Editing an antibody against a PucR family regulator

The starting design is an antibody Fv set against a mostly helical patch of a PucR family transcriptional regulator from Streptomyces. All structures and binding outcomes here are computed, not measured.

Target: MTDASTDPRVGALLELTQGLLTRYTELASSVAGQLPGPVRAELVDHVQTVAQEARDRYAEIAAMPYQSAADRIEDYARQPGIDDAQRRILRGAVRVARGEQL

Starting design: VH: QVQLVQSGAEVRKPGASVTVSCKTSGYTFTKFQIVWVRQAPGQGLEWMGVINPYFDLTYFAQKFKGRVTLTRDTSTSTVFMELSSLRSDDTAIYYCARWDIDLASSDITLAFDFWGQGTLVTVSS VL: DIVMTQSPLSLPVTPGEAASISCRSSQSVVTKKGNNFLDWYLQKPGQSPQLLIYLASNRFTGVPHRFSGSGSGTEFTLKISRVEAEDVGVYYCMQLYGEPTFGQGTKVEIK

Predicted complex (target, then binder):
Amino acid sequence: MTDASTDPRVGALLELTQGLLTRYTELASSVAGQLPGPVRAELVDHVQTVAQEARDRYAEIAAMPYQSAADRIEDYARQPGIDDAQRRILRGAVRVARGEQL
Amino acid sequence: QVQLVQSGAEVRKPGASVTVSCKTSGYTFTKFQIVWVRQAPGQGLEWMGVINPYFDLTYFAQKFKGRVTLTRDTSTSTVFMELSSLRSDDTAIYYCARWDIDLASSDITLAFDFWGQGTLVTVSS
Amino acid sequence: DIVMTQSPLSLPVTPGEAASISCRSSQSVVTKKGNNFLDWYLQKPGQSPQLLIYLASNRFTGVPHRFSGSGSGTEFTLKISRVEAEDVGVYYCMQLYGEPTFGQGTKVEIK
């Protein structure tokens, strides 16, 4: 089993999300000094909360189990009641799903 | 390495104006704010205001509103503090300092992390 | 304005002795999320101030571990576990919760 971060599309979205979070927190950092103190204090707390939530979601998504179509077919092929001829066909399907040349 | 280098000592008469420069190096000028803090002889520290060099925005201590102006020149990475209508009790060492505000890290920062060497301004009749 | 009150104002110490400096604010300087907007600075004789501690308890890069900050809300303490000759100077607390204001300073000297 691989995790979600190994999927190229999920990996790209995670990188984009991290980039947006960085830009958001940098903008907040760049404006905080011009705010009245109590407003700055609320901004700091708000940014810290949002950034922590985003980092937590990032970690959850990155660690999610990912099961490809090939992996699901392999798991099915291991079930009781699948005979050797069926298993051979299913293993061929796994190779195609993984982009292997037969 | 971060450095803030200030202009030299100044002498003025009451009612005049003075400008102190603060030239920065060793970091990206527009990413950090610059504060000004003064210290009268034998006294403590007094915050005067802040400039955001990216947006050219300022915020001043109430005590100094109307007398202090902060400007910057991004091409030379320099901030300028002008204090007008000088009085004898404006005699002080004037410091610039970098305000490090970093909310992007999980360990946030909010501090005046690097200071200039100070500029003595003497106001005497 | 938030008034910062330091004690003691003068602190003579013997080298190797511990030192403790108190800072009280006229209003709370802690946010709802628990951020204490309180810094400590040292001004050595003839020098500019230098940052020691930010957000009440974080040592700035290069600051010796003998310096530690603690406290929350309205009461804060800077401790120097073993004072060295290079630690002489005036210590200031400063709050950033409102318009920045400094304490009056605590002069630490070798007796």
């Amino acid at each position: 089993m691989t995790d979600a971060s190994t999927d190229p599309r999920v990996g790209a979205l995670l990188e984009l999300t991290q980039g947006l979070l960085t830009r958001y927190t940098e903008l907040a950092s760049s404006v905080a000094g011009q705010l009245p103190g109590p407003v700055r204090a609320e901004l700091v707390d708000h940014v810290q909360t949002v950034a922590q939530e985003a980092r937590d979601r990032y970690a959850e998504i990155a660690a999610m189990p990912y099961q490809s179509a090939a992996d699901r077919i392999e798991d099915y092929a291991r079930q009781p009641g699948i005979d050797d001829a069926q298993r051979r066909i299913l293993r061929g399907a796994v190779r195609v799903a993984r982009g292997e040349q037969l | 390495q971060v450095q803030l280098v200030q202009s030299g000592a100044e002498v003025r008469k009451p009612g005049a104006s003075v400008t102190v420069s603060c030239k920065t190096s060793g970091y990206t000028f527009t990413k950090f704010q610059i504060v000004w803090v003064r210290q009268a002889p034998g006294q403590g520290l007094e915050w005067m205001g802040v400039i955001n060099p990216y947006f050219d925005l300022t915020y001043f201590a109430q005590k100094f509103k109307g007398r202090v102006t902060l400007t910057r020149d991004t091409s030379t990475s320099t901030v300028f503090m002008e204090l007008s209508s000088l009085r004898s009790d404006d005699t002080a060492i004037y410091y610039c300092a970098r305000w490090d505000i970093d909310l992007a890290s999980s360990d946030i920062t909010l501090a005046f992390d690097f200071w200039g060497q100070g500029t003595l301004v003497t106001v005497s009749s | 304005d938030i008034v910062m009150t330091q004690s003691p104002l003068s602190l003579p110490v013997t080298p190797g002795e511990a030192a403790s400096i108190s800072c009280r604010s006229s209003q709370s300087v802690v946010t709802k999320k628990g951020n204490n907007f309180l810094d400590w600075y040292l001004q050595k004789p003839g020098q500019s101030p230098q940052l020691l501690i930010y957000l009440a308890s974080n040592r700035f890069t290069g600051v010796p571990h003998r310096f530690s900050g603690s406290g929350s809300g309205t009461e804060f303490t800077l401790k120097i576990s073993r004072v060295e000759a290079e630690d002489v100077g005036v210590y200031y607390c400063m709050q950033l919760y409102g318009e920045p204001t400094f304490g009056q300073g605590t002069k630490v000297e070798i007796k």

H: and L: mark the antibody's heavy and light chains, each numbered sequentially; unprefixed residues are the target's. The heavy loops cover Ala28 to Gln34 and reach across to Arg40, Val44 and Val47. The light loops hydrogen-bond to Arg40, Asp45 and Gln48. Each mutant is compared with the template, the best design so far.

H:Phe55 grazes Leu27, Ser30 and Val31, and L:Leu96 hydrogen-bonds to Arg40 through its backbone. Do H:F55L and L:L96I weaken the interaction? No, it is predicted to be essentially unaffected. H:Leu55 still brushes Ser30 and Val31, and L:Ile96 keeps the bond, which needs no particular side chain.

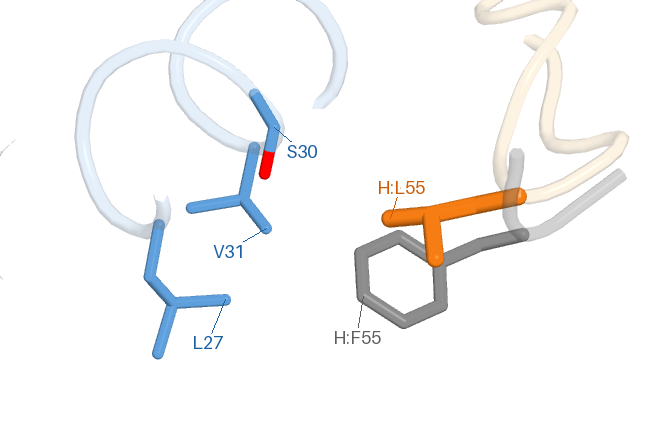
H:F55L near Leu27, Ser30 and Val31, with the old side chain gray, the new one orange and target residues blue. Only one of the repeated predictions is pictured each time, with dashes for its possible hydrogen bonds; the discussion ignores those that don't recur across predictions.

H:Asn52 hydrogen-bonds to Gln34 and the Ser30 backbone, while L:Tyr97 rests on Ala41. What should we expect from H:N52T with L:Y97I? Probably unchanged binding. Threonine, also small and polar, keeps both bonds. L:Ile97 only skims Ala41, suggesting that the aromatic ring is dispensable.

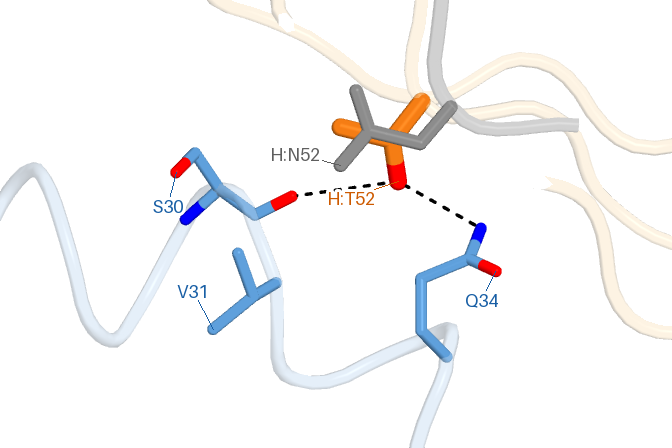
H:N52T with Ser30, Val31 and Gln34.

H:Tyr59 lightly touches Gly33 to Pro36, and H:Ala104 grazes Thr25, Ser29 and Arg55. How do H:Y59V and H:A104E alter recognition? Predicted recognition is about the same. H:Val59 packs against Gln34, and H:Glu104 against Thr25 and Glu26. Repulsion between the glutamates may offset the added contact.

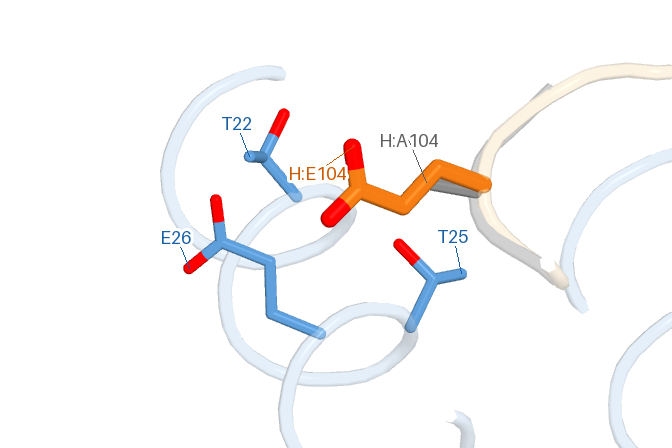
H:A104E with Thr22, Thr25 and Glu26.

H:Ile51 hardly reaches Gln34, and the L:Gly98 backbone bonds to Arg40. If only improvements are worth making, does H:I51W with L:G98R qualify? It doesn't; predicted binding goes down. L:Arg98 keeps the bond and meets Pro38, but brings positive charge near Arg40. The bulky tryptophan gains no contact and may disturb its neighbours, as H:Gln33 and H:Leu57 lose side-chain contacts with Gln34.

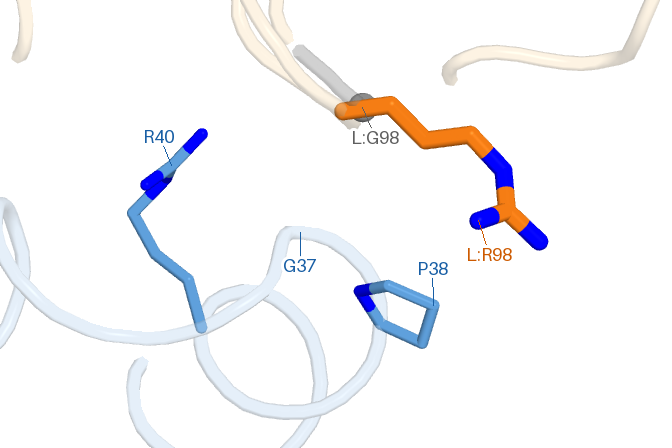
L:G98R with Gly37, Pro38 and Arg40.

H:Asp102 brushes Ser29. H:Leu103 nestles among Ala28, Ser29, Val44 and Val47, its backbone bonded to Ser29. Do H:D102R and H:L103W gain or lose affinity? They are predicted to lose it. Tryptophan reaches further, to Thr25 and Gln48, and trades the Ser29 bond for one to the Val44 backbone. The site may suit leucine's size better, though the charge reversal next door could also be responsible.

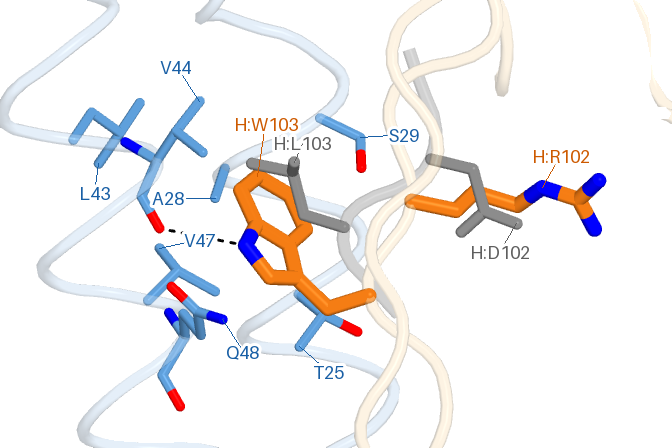
H:L103W and H:D102R with target residues including Ala28, Ser29, Val44 and Val47.

H:Ile101 lies against Ser29 and Ala32, and L:Gly98 has its backbone bond to Arg40. H:I101V with L:G98E: good idea or bad? Bad in the model, where binding drops. The shorter valine loses Ala32, and the glutamate forms no salt bridge with Arg40. Lost packing and an unpaired charge are both plausible costs.

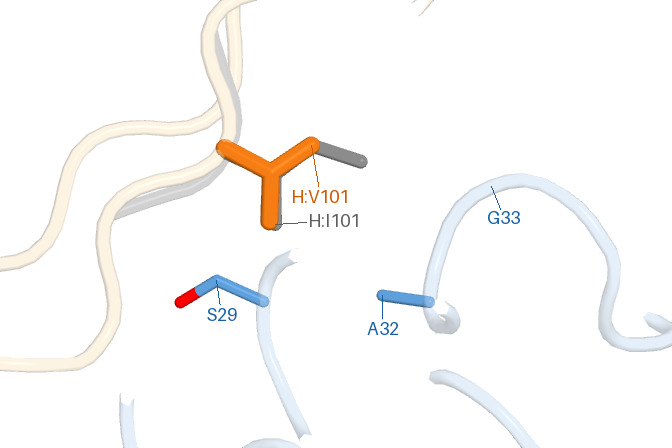
H:I101V with Ser29, Ala32 and Gly33.

H:Gln33 hydrogen-bonds to Gln34 and the Ser30 backbone, and L:Asn35 to Asp45 and Gln48. Do H:Q33H and L:N35F weaken the interaction? Yes, the prediction is weaker. Histidine holds Ser30 but loses the Gln34 bond. Phenylalanine leans on Val44 and Gln48 but cannot replace asparagine's hydrogen bonds, which likely matters on this polar patch.

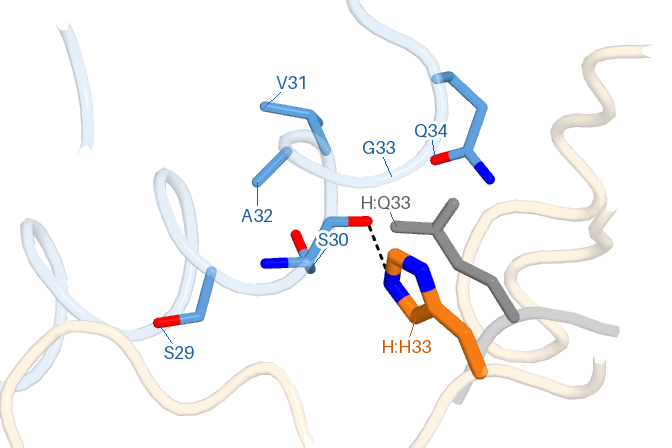
H:Q33H beside the stretch from Ser29 to Gln34.

The template still has H:Gln33 bonded to Ser30 and Gln34, and L:Gly98 to Arg40. What is the expected outcome of H:Q33N with L:G98L? Probably improved binding, and this mutant becomes the template. Asparagine keeps only the Ser30 backbone bond, while leucine retains the Arg40 bond and adds packing on Gly37 and Pro38. Elsewhere, H:Asn52 gains a bond to Ser30, H:Phe55 settles against Leu27, and L:Lys32 pairs with Glu42. The fit seems closer, but neither edit can take sole credit.

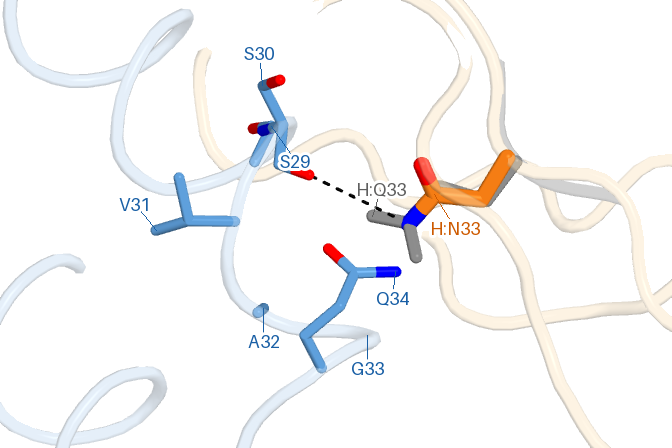
H:Q33N beside the stretch from Ser29 to Gln34.

H:Tyr59 now packs against Gln34, while L:Thr31 touches Ala41 and hydrogen-bonds to Asp45. How do H:Y59F and L:T31R alter recognition? It is predicted to worsen sharply. The model cannot place the antibody reliably, so there are no contacts to read. Since H:Tyr59 tolerated valine earlier, the likelier cause is arginine crowding threonine's spot, despite the attractive charge of Asp45.

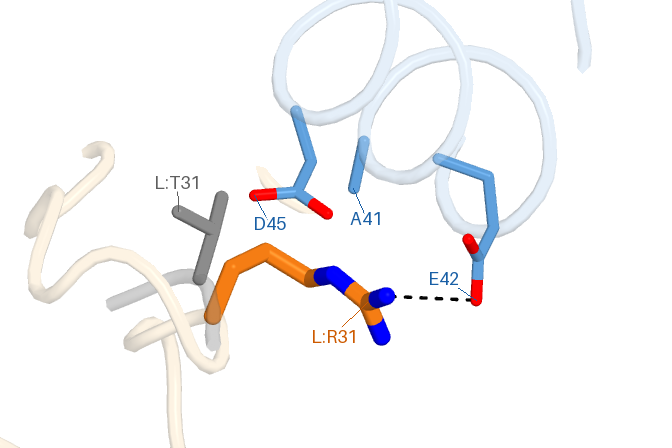
L:T31R with Ala41, Glu42 and Asp45.

H:Phe55 sits on Leu27 and Val31, and L:Leu98 on Gly37 and Pro38. Does H:F55Y with L:L98S qualify as an improvement? It doesn't; predicted binding is flat. Tyrosine packs as phenylalanine did. Serine keeps only the backbone bond to Arg40, so leucine's extra packing may not be essential.

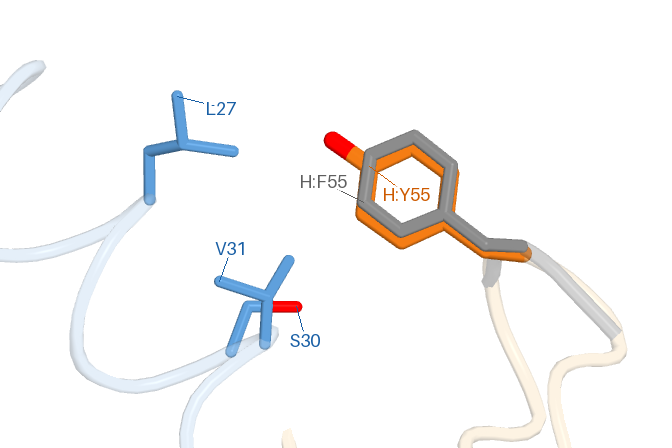
H:F55Y with Leu27, Ser30 and Val31.

H:Trp99 packs against Gly33 and Arg40, and H:Ala104 remains at the fringe. Do H:W99F and H:A104S gain or lose affinity? They gain it in the prediction, and both join the template. H:Phe99 keeps Gly33 but lets go of Arg40, and serine hardly touches the target. H:Asn33 and H:Val50 now pack on Gly33, the latter also on Gln34. A smaller ring may let them approach, though the edits were not tested separately.

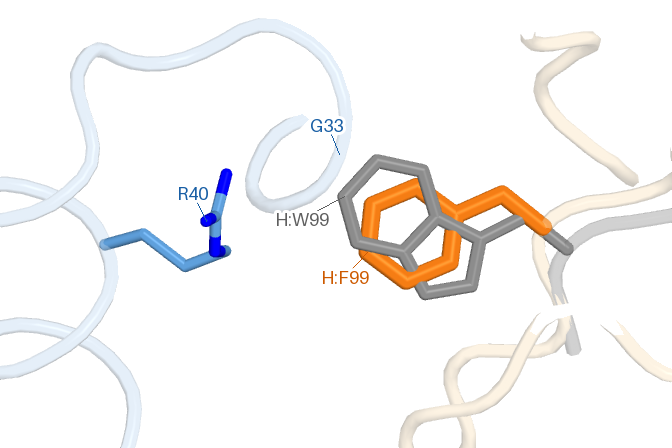
H:W99F with Gly33 and Arg40.

H:Leu110 touches Val44, and the L:Leu96 backbone bonds to Arg40. H:L110I with L:L96V: good idea or bad? Neither, as predicted binding holds steady. Both contacts survive, as one might expect from swaps among similar hydrophobic residues.

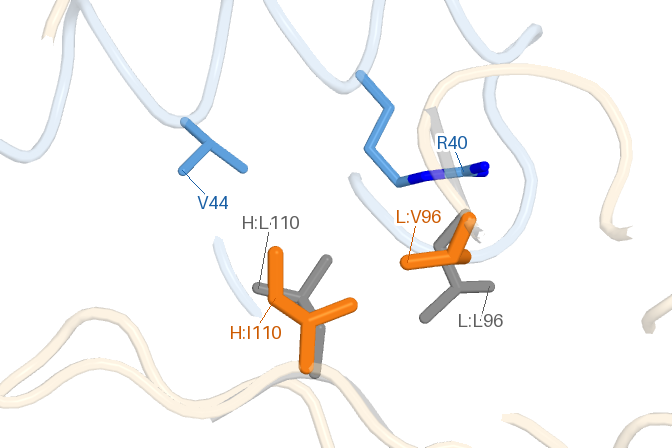
H:L110I and L:L96V with Arg40 and Val44.

L:Asn35 bonds to Asp45 and Gln48, and L:Tyr97 rests on Ala41. Do L:N35D and L:Y97F weaken the interaction? Yes, the predicted loss is large. Phenylalanine preserves the Ala41 contact, but aspartate bonds only to Gln48. It probably does the damage, replacing a hydrogen-bond donor with a negative charge beside Asp45.

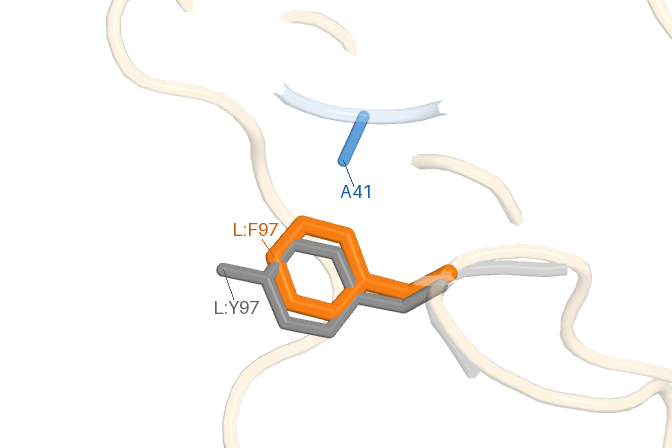
L:Y97F with Ala41.

H:Leu57 packs against Gln34, and L:Tyr97 against Ala41. What should we expect from H:L57K with L:Y97R? Probably improved binding, so both edits enter the template. The long side chains keep the same partners, and H:Phe99 now reaches Arg40. Positive charge may suit the target's acidic residues, but no new salt bridge appears, and the contacts do not clearly explain the gain.

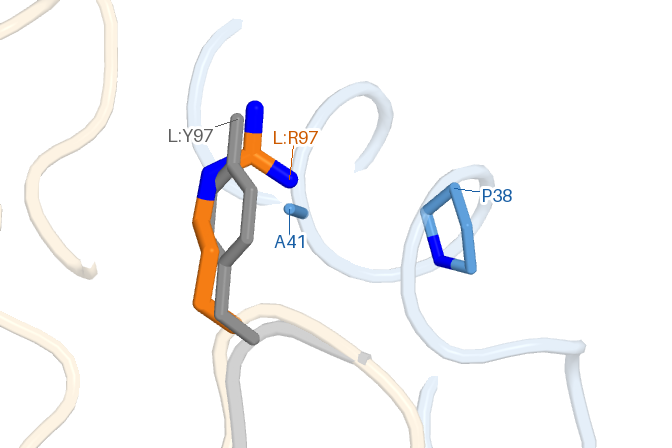
L:Y97R with Pro38 and Ala41.

H:Ser105 grazes Arg55, and L:Phe37 covers Ala41 and Val44. How do H:S105F and L:F37W alter recognition? Predicted recognition worsens. H:Phe105 reaches Ala51 and Arg55, and L:Arg97 pairs with Asp45. However, L:Trp37 loses Ala41, and heavy-chain contacts with Ser30, Arg40 and Gln48 disappear. The larger side chains may shift the antibody out of place.

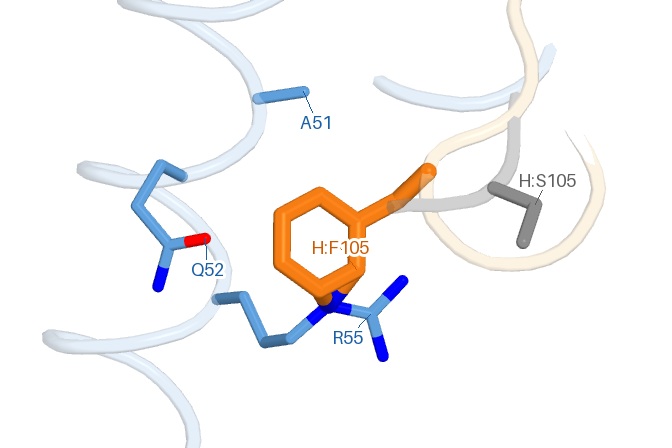
H:S105F with Ala51, Gln52 and Arg55.

The best design carries H:Q33N, H:L57K, H:W99F, H:A104S, L:Y97R and L:G98L. It is predicted to bind far better than the start, with a confidently modelled interface.

Final design: VH: QVQLVQSGAEVRKPGASVTVSCKTSGYTFTKFNIVWVRQAPGQGLEWMGVINPYFDKTYFAQKFKGRVTLTRDTSTSTVFMELSSLRSDDTAIYYCARFDIDLSSSDITLAFDFWGQGTLVTVSS VL: DIVMTQSPLSLPVTPGEAASISCRSSQSVVTKKGNNFLDWYLQKPGQSPQLLIYLASNRFTGVPHRFSGSGSGTEFTLKISRVEAEDVGVYYCMQLRLEPTFGQGTKVEIK

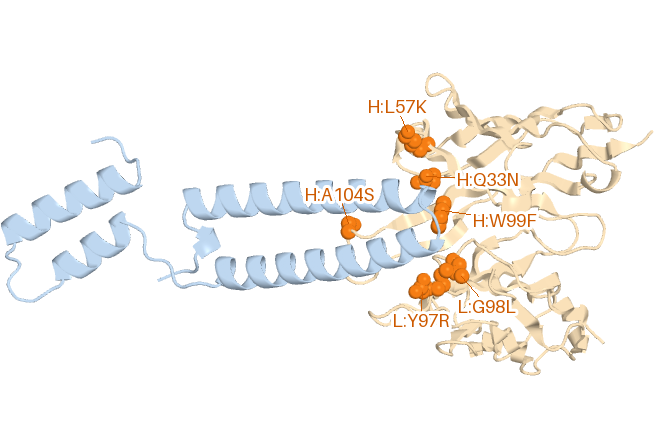
The final complex, with the target pale blue, the binder pale orange and changed side chains as orange spheres.

So what does this target want? Because edits came in pairs, lessons about single positions are inferences. Along Ala28 to Gln34, the predictions favor a close fit: small polar residues at H:33 and H:52 for Ser30, phenylalanine at H:99 over Gly33, isoleucine at H:101 against Ala32, and leucine at H:103 reaching Val44 and Val47. Around Asp45 and Gln48, they favor compact, neutral hydrogen-bond donors, L:Thr31 and L:Asn35, with L:Phe37 covering Ala41 and Val44.

Arg40 is held by the backbone at L:96 and L:98, where uncharged side chains can vary, while H:57 and L:97 accommodate long, positive ones. The predictions argue against aspartate or phenylalanine at L:35, arginine at L:31, either charge at L:98, and tryptophan at H:51, H:103 or L:37, even when the bulkier residue touches more of the target.